# Side-chain changes in a minibinder against a Bacteroidales squalene/phytoene synthase

Target, squalene/phytoene synthase from Bacteroidales (possibly a single domain of it): MPNSTDKYQLYRSYCLKASRDITKKYSTSFYSATNLFPSHIRQAIHSVYGFVRIADEIVDSFHRYDQEKLLNVFVQDYYAAYESGISINPIIHSFLLTVKQYAIPDEYISWIFSFQITDRFFELPL

Starting design, a minibinder of 90 residues: QLLMSLLQKMLESRMLKILLKLAKLFKKAEDDAEDDDDDDDDDDDEDEKKAKKEAAEKVAAKVLQEFMEEIAKFKKKILRYLKKMKKKNH

This is the structural model for those sequences.
Amino acid sequence: MPNSTDKYQLYRSYCLKASRDITKKYSTSFYSATNLFPSHIRQAIHSVYGFVRIADEIVDSFHRYDQEKLLNVFVQDYYAAYESGISINPIIHSFLLTVKQYAIPDEYISWIFSFQITDRFFELPL
Amino acid sequence: QLLMSLLQKMLESRMLKILLKLAKLFKKAEDDAEDDDDDDDDDDDEDEKKAKKEAAEKVAAKVLQEFMEEIAKFKKKILRYLKKMKKKNH
Repeated sequence: MPNSTDKYQLYRSYCLKASRDITKKYSTSFYSATNLFPSHIRQAIHSVYGFVRIADEIVDSFHRYDQEKLLNVFVQDYYAAYESGISINPIIHSFLLTVKQYAIPDEYISWIFSFQITDRFFELPL
Repeated sequence: QLLMSLLQKMLESRMLKILLKLAKLFKKAEDDAEDDDDDDDDDDDEDEKKAKKEAAEKVAAKVLQEFMEEIAKFKKKILRYLKKMKKKNH
């Protein structure tokens, strides 16, 4: 029977797969280009793409919903997860793994949260 | 709606270009490291293997950091452009 460490590894593997699946579903050309890299870099690129894509979808596509609240929750979840070490959002968790493994500066990450809406100007930091 | 769809497509195109550029730089870094692959000193394989793994992780970190940096630069450019357009319309 799996212990708590094995259950975390199962979740971690799921998060990486979720990022891969989002990358492939949203852009077959970008997904194909990731095959130019060895698997550990490729997985990290999928994690970045999934994170950037979902952040942009909140702003660009989810017009039926409270987009500002969704983005604030997404941003808050990321920074809380950076401190705690885990997010229950698989896309945020997968990205967090890449951020910590490769020491990605926060200044680059904060620009991912910028709003790209014709009538909205949300400057970073919020 | 049409503007947001166009900006999304521009970001996708830019991310692909950045990725392809980084793939070329990564391959060049691997080719340059090929001159250092002549490891005839097998007695300390564990230490040499660890050093090689650390060097590979440094290259990977550089690739990911540059990928993130280029995305950030592009988003910053888009935001400045949108602010400029809003100013012109008012």

All structures and outcomes below are computed predictions, and none has been checked by experiment.

Step 1. The change was Leu19 to Tyr, in the binder's first helix. The variant was predicted to be a far worse binder than the reference, at this point the starting design. Leu19 had rested against the target's largely nonpolar Phe30, Ala33, Thr34, Phe37 and Ile45. With Tyr, the complex could not be modelled reliably, so the new contacts were unknown. A large, rigid ring with a polar hydroxyl probably did not fit there.

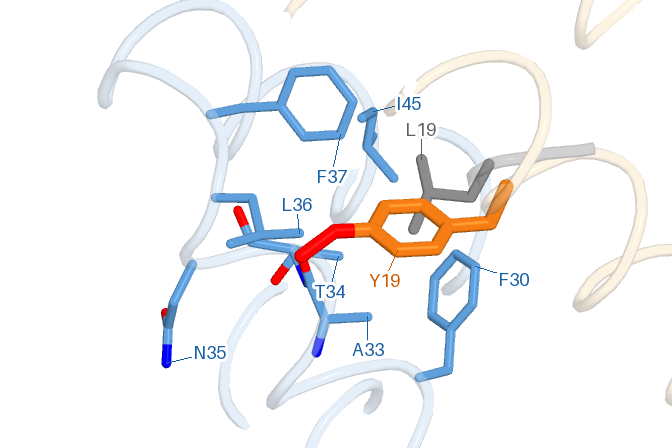
Leu19 to Tyr near target Phe30, Ala33, Thr34, Phe37 and Ile45, with the old side chain gray, the new one orange and the target's residues blue. Dashes in these pictures mark polar contacts in a single prediction; a bond that most other predictions lack is treated as absent in the text.

Step 2. With Phe67 changed to Ala in the second helix, predicted affinity fell steeply. The ring had lain against the target's Phe30, Ile45 and Val48, and the variant gave no dependable binding arrangement. Trimming a ring to a methyl group likely left this hydrophobic patch unfilled.

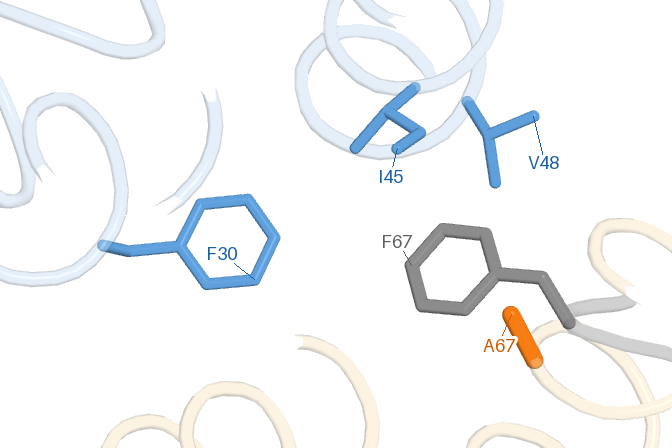
Phe67 to Ala, with target Phe30, Ile45 and Val48.

Step 3. The Leu11 to Phe mutant, altered in the first helix, was expected to bind less avidly than the reference. Leu11 had only grazed the target's Val52 and Asp56, whereas Phe pressed against Val52. Elsewhere, the binder's Lys75 reached target Phe115 but lost its hydrogen bond to the Ile112 backbone, and the binder's Leu64 left target Ile45. The ring may have gained its contact by disturbing the wider fit.

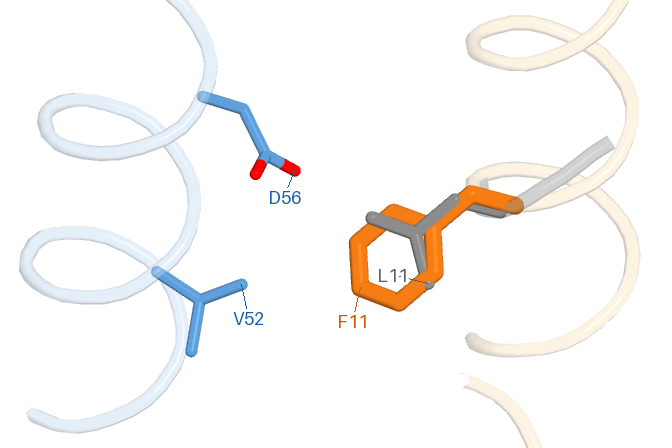
Leu11 to Phe, with target Val52 and Asp56.

Step 4. Changing Ala23 to Thr, also in the first helix, greatly reduced predicted affinity. Both side chains touched the target's Leu36 and Phe37, and the binder even added distant contacts with target Thr118 and Phe122, so the contacts did not explain the loss. Possibly a branched, polar side chain sat poorly in a nonpolar spot suited to a methyl group.

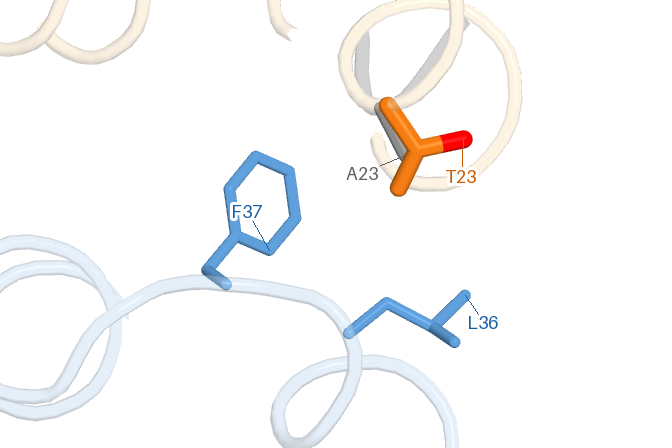
Ala23 to Thr, with target Leu36 and Phe37.

Step 5. Given the change of Leu19 to Ile, the variant was expected to surpass the reference, and it became the new reference. Ile stayed against the target's Phe30, Ala33 and Thr34 but gave up Phe37 and Ile45. Meanwhile the binder's Leu20, Val63 and Lys75 met target Ala33, Phe37 and Phe115, respectively. Ile is as large as Leu but branches nearer the backbone, a shape that may have let neighbouring residues settle closer.

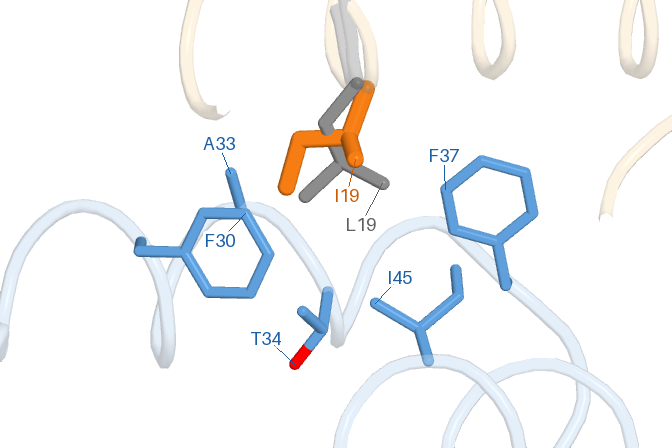
Leu19 to Ile, with target Phe30, Ala33, Thr34, Phe37 and Ile45.

Step 6. The Leu79 to Phe variant, changed in the second helix, was predicted to be a better binder than the reference. Leu had touched the target's Trp111 and Phe121; Phe kept both and also reached Ser114, Phe115 and Glu123. This aromatic-rich surface apparently had room for a broad, flat side chain. The reference now carried both Ile19 and Phe79.

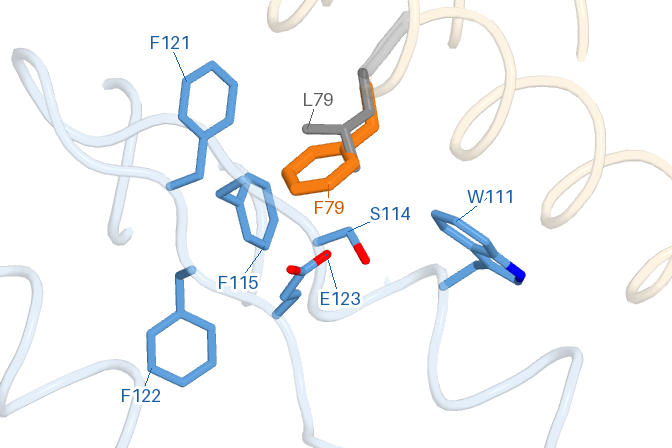
Leu79 to Phe, with target Trp111, Ser114, Phe115, Phe121 and Glu123.

Step 7. With Lys86 changed to Ala near the end of the second helix, predicted affinity stayed about level, and the reference stood. Lys had touched the target's Asp119 and Phe121 and donated a hydrogen bond to the Asp119 backbone. Ala kept only Phe121. The bond evidently added little, perhaps because water competes well for polar groups at an interface's edge.

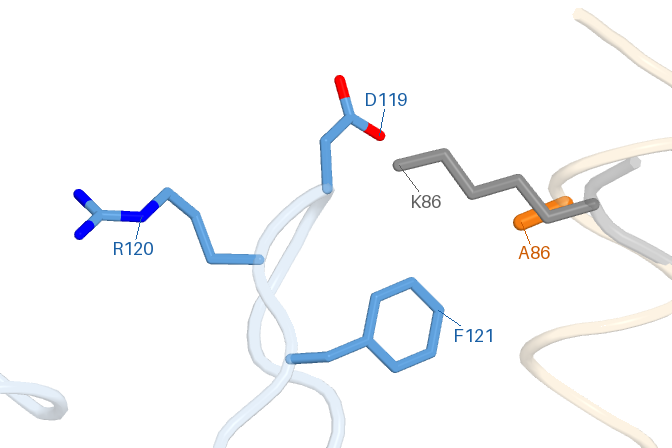
Lys86 to Ala, with target Asp119, Arg120 and Phe121.

Step 8. The Gln8 to Arg mutant, altered early in the first helix, was expected to bind much as the reference did, and was not kept. Gln had rested against the target's Asp60. Arg turned that contact into a salt bridge but also brought its positive charge near the target's Arg53, while the binder's Leu16 gained target Phe30. Attraction and repulsion may have roughly cancelled.

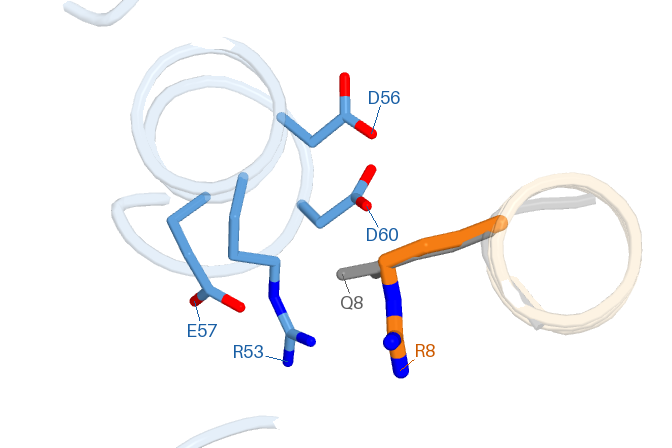
Gln8 to Arg, with target Arg53, Asp56, Glu57 and Asp60.

Step 9. Changing Glu69 to Lys in the second helix was essentially neutral for predicted affinity, so Glu stayed. Both side chains leaned on the target's Tyr108, suggesting that the contact relied on their carbon stems and not on the sign of the charge. The binder's Gln8 and Leu82 lost target Asp60 and Phe121, respectively, and its Lys83 lost a salt bridge to target Glu123, all without evident cost.

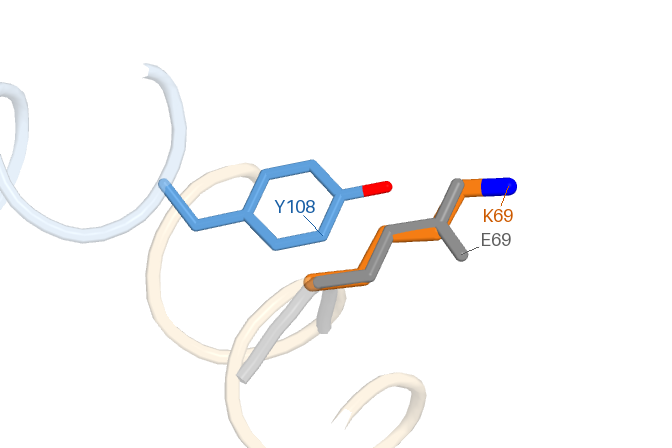
Glu69 to Lys, with target Tyr108.

Step 10. Given the change of Ile19 to Val, the variant was expected to roughly equal the reference, which kept Ile. Val still met the target's Phe30 and Ala33, though no longer Thr34. Both residues branch at the first side-chain carbon. Set beside Leu and Tyr, they suggested that a compact, branched shape mattered more here than reach.

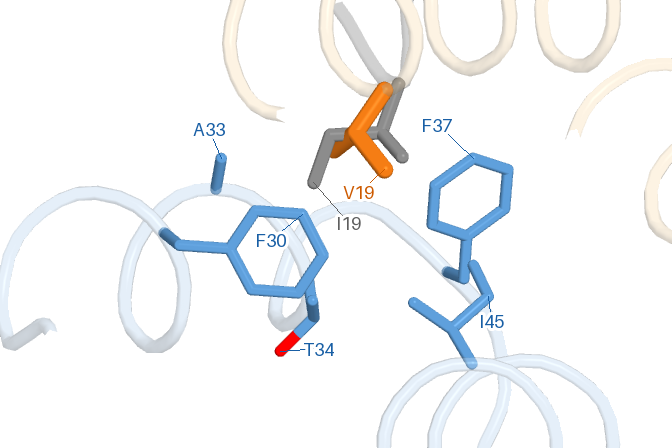
Ile19 to Val, with target Phe30, Ala33, Thr34, Phe37 and Ile45.

Step 11. The Leu64 to Ile variant, changed in the second helix, was predicted to be about as good a binder as the reference, and was set aside. Leu had nestled among the target's Ala44, Ile45, Thr98 and Tyr102. Ile retained only Ala44 and Tyr102, and the binder's Gln65 lost its hydrogen bond to the backbone of target Ala103. Keeping a nonpolar side chain of the same size seemed to be enough.

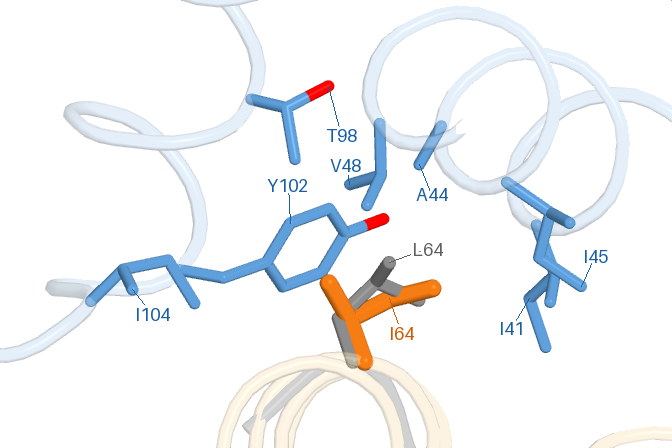
Leu64 to Ile, with target Ala44, Ile45, Thr98 and Tyr102.

Step 12. With Lys75 changed to Ala in the second helix, predicted affinity dropped sharply. Lys had formed a salt bridge with the target's Asp56 while lying along Trp111 and Ile112. Ala touched Trp111 and Phe115 but lost Asp56 and Ile112. Other contacts shifted both ways, with the binder's Met68 leaving target Ile109 and its Ile71 trading target Val52 for Ile112. The salt bridge was a likely part of the cost, although Ala removed the charge and the long stem together.

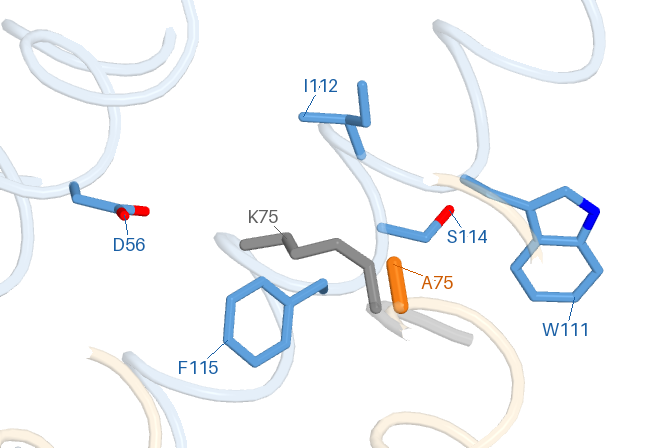
Lys75 to Ala, with target Asp56, Trp111, Ile112 and Phe115.

Step 13. The Leu3 to Val mutant, altered at the start of the first helix, was expected to bind about as avidly as the reference, and was not adopted. Neither side chain made lasting contact with the target, which probably explained the indifference. A new contact between the binder's Gln1 and target His63 brought no evident benefit.

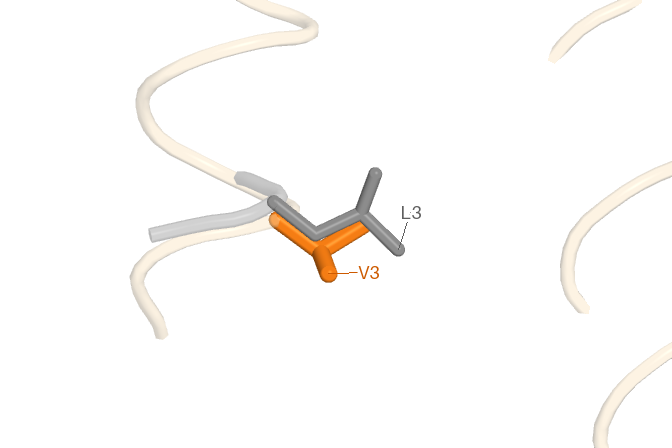
Leu3 to Val, with no target residue near enough to be drawn.

Step 14. Changing Leu11 to Tyr reduced predicted affinity. Like Leu, Tyr only skimmed the target's Val52 and Asp56. The binder's Ile19 and Leu20 both lost target Ala33 and its Gln8 lost target Asp60, while the second helix picked up target Pro105, Ile112 and Phe115. As with Phe in step 3, a ring here seemed to unsettle the fit elsewhere, so the hydroxyl alone was unlikely to be the cause.

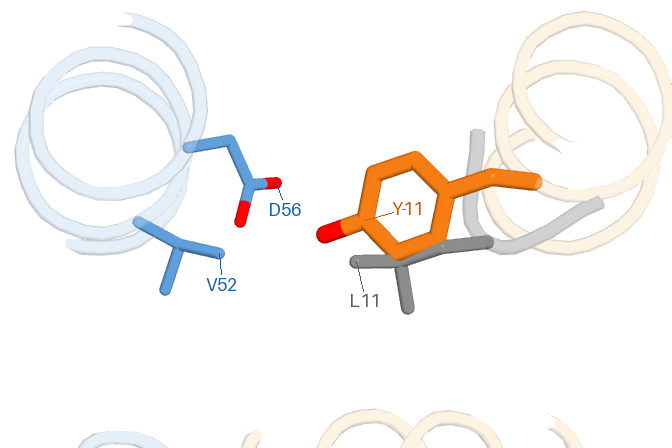
Leu11 to Tyr, with target Val52 and Asp56.

Step 15. Given the change of Lys86 to Arg, the variant was expected to roughly match the reference, and Lys remained. Arg reproduced the contacts with the target's Asp119 and Phe121, including the hydrogen bond to the Asp119 backbone. Since Ala had done about as well, this position appeared to ask little of its side chain.

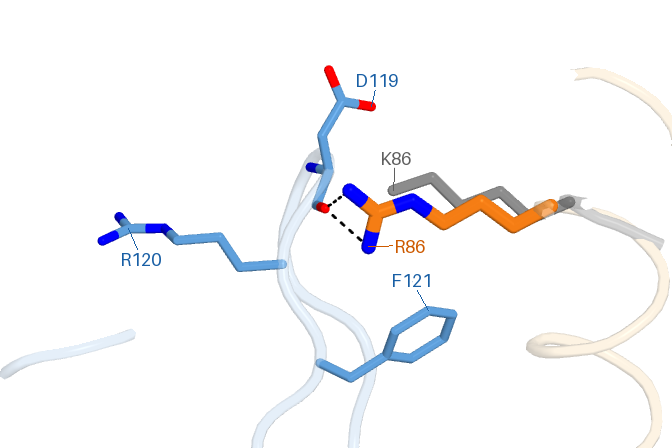
Lys86 to Arg, with target Asp119, Arg120 and Phe121.

Step 16. The Met15 to Phe variant, changed in the first helix, was predicted to be a far worse binder than the reference. Met had fitted against the target's Phe30 and Tyr49, and with Phe no trustworthy model of the complex emerged. A slender, flexible Met can bend around aromatic rings, whereas a stiff ring may have collided with them.

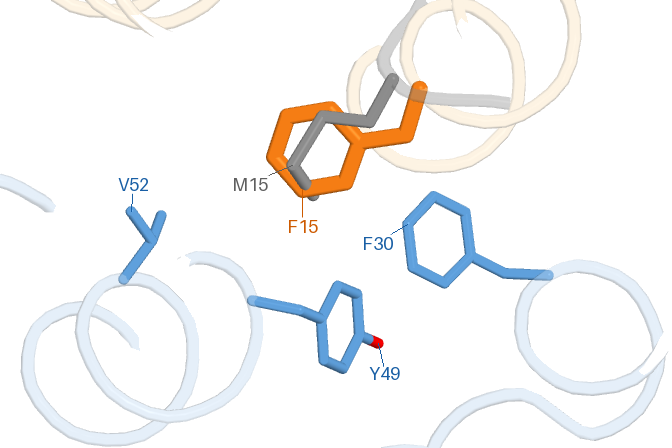
Met15 to Phe, with target Phe30, Tyr49 and Val52.

Step 17. With Leu64 changed to His, predicted affinity fell heavily. Leu had occupied the pocket lined by the target's Ala44, Ile45, Thr98 and Tyr102, and the His variant could not be placed on the target with any certainty. Since Ile had been tolerated, the likely difficulty was burying a flat, polar ring whose nitrogens need hydrogen-bond partners.

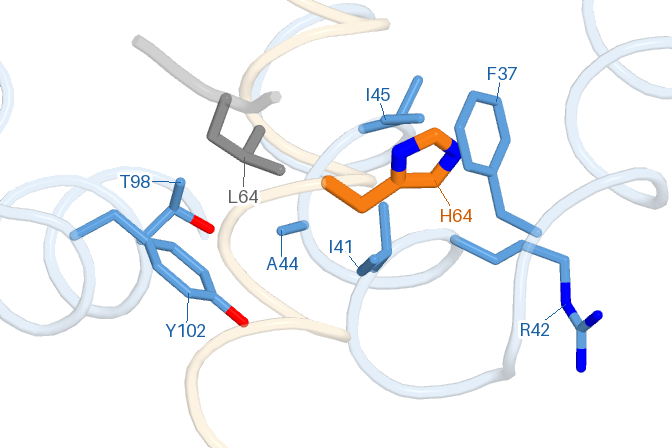
Leu64 to His, with the variant laid onto the earlier design's pose near target Ala44, Ile45, Thr98 and Tyr102.

The best design overall was the reference from step 6, carrying Leu19 to Ile and Leu79 to Phe. It was predicted to bind far better than the starting design, and its interface was modelled with confidence.

Final sequence: QLLMSLLQKMLESRMLKIILKLAKLFKKAEDDAEDDDDDDDDDDDEDEKKAKKEAAEKVAAKVLQEFMEEIAKFKKKIFRYLKKMKKKNH

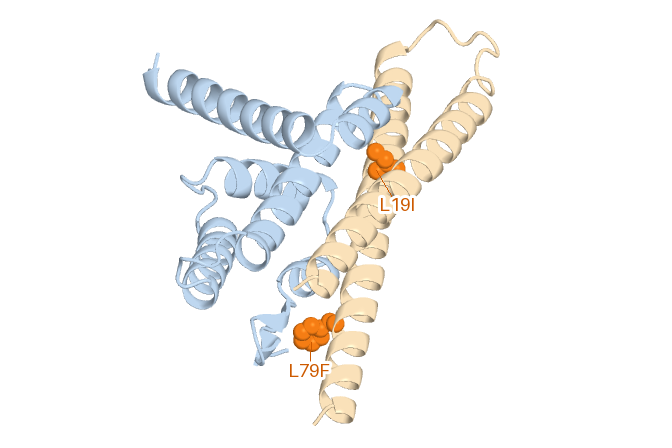
The whole final complex, with the target pale blue, the binder pale orange and the side chains that differ from the start shown as orange spheres.

For this target, the predictions favored a closely fitted, mostly nonpolar face built from both binder helices. On the first helix, that meant flexible Met15 against the target's Phe30 and Tyr49, Ile or Val at position 19 against Phe30 and Ala33, and small Ala23 against Leu36 and Phe37. On the second, it meant Leu or Ile at 64 beside the target's Ala44 and Tyr102, the ring of Phe67 over Phe30, Ile45 and Val48, long and positive Lys75 reaching Asp56, and Phe79 among Trp111, Phe115 and Phe121. The binder's Glu12, paired with target Tyr49 and Arg53, and its Phe26 and Met68 also sat in the modelled interface, but were never varied.

The predictions weighed against the aromatic rings tried at binder positions 11, 15 and 19, against Thr at 23 and His at 64, and against trimming Phe67 or Lys75 to Ala. Positions 3, 8, 69 and 86 accepted the changes tried with little computed effect. Added bulk was favored only at position 79, where the target's aromatic surface appeared to have space for it.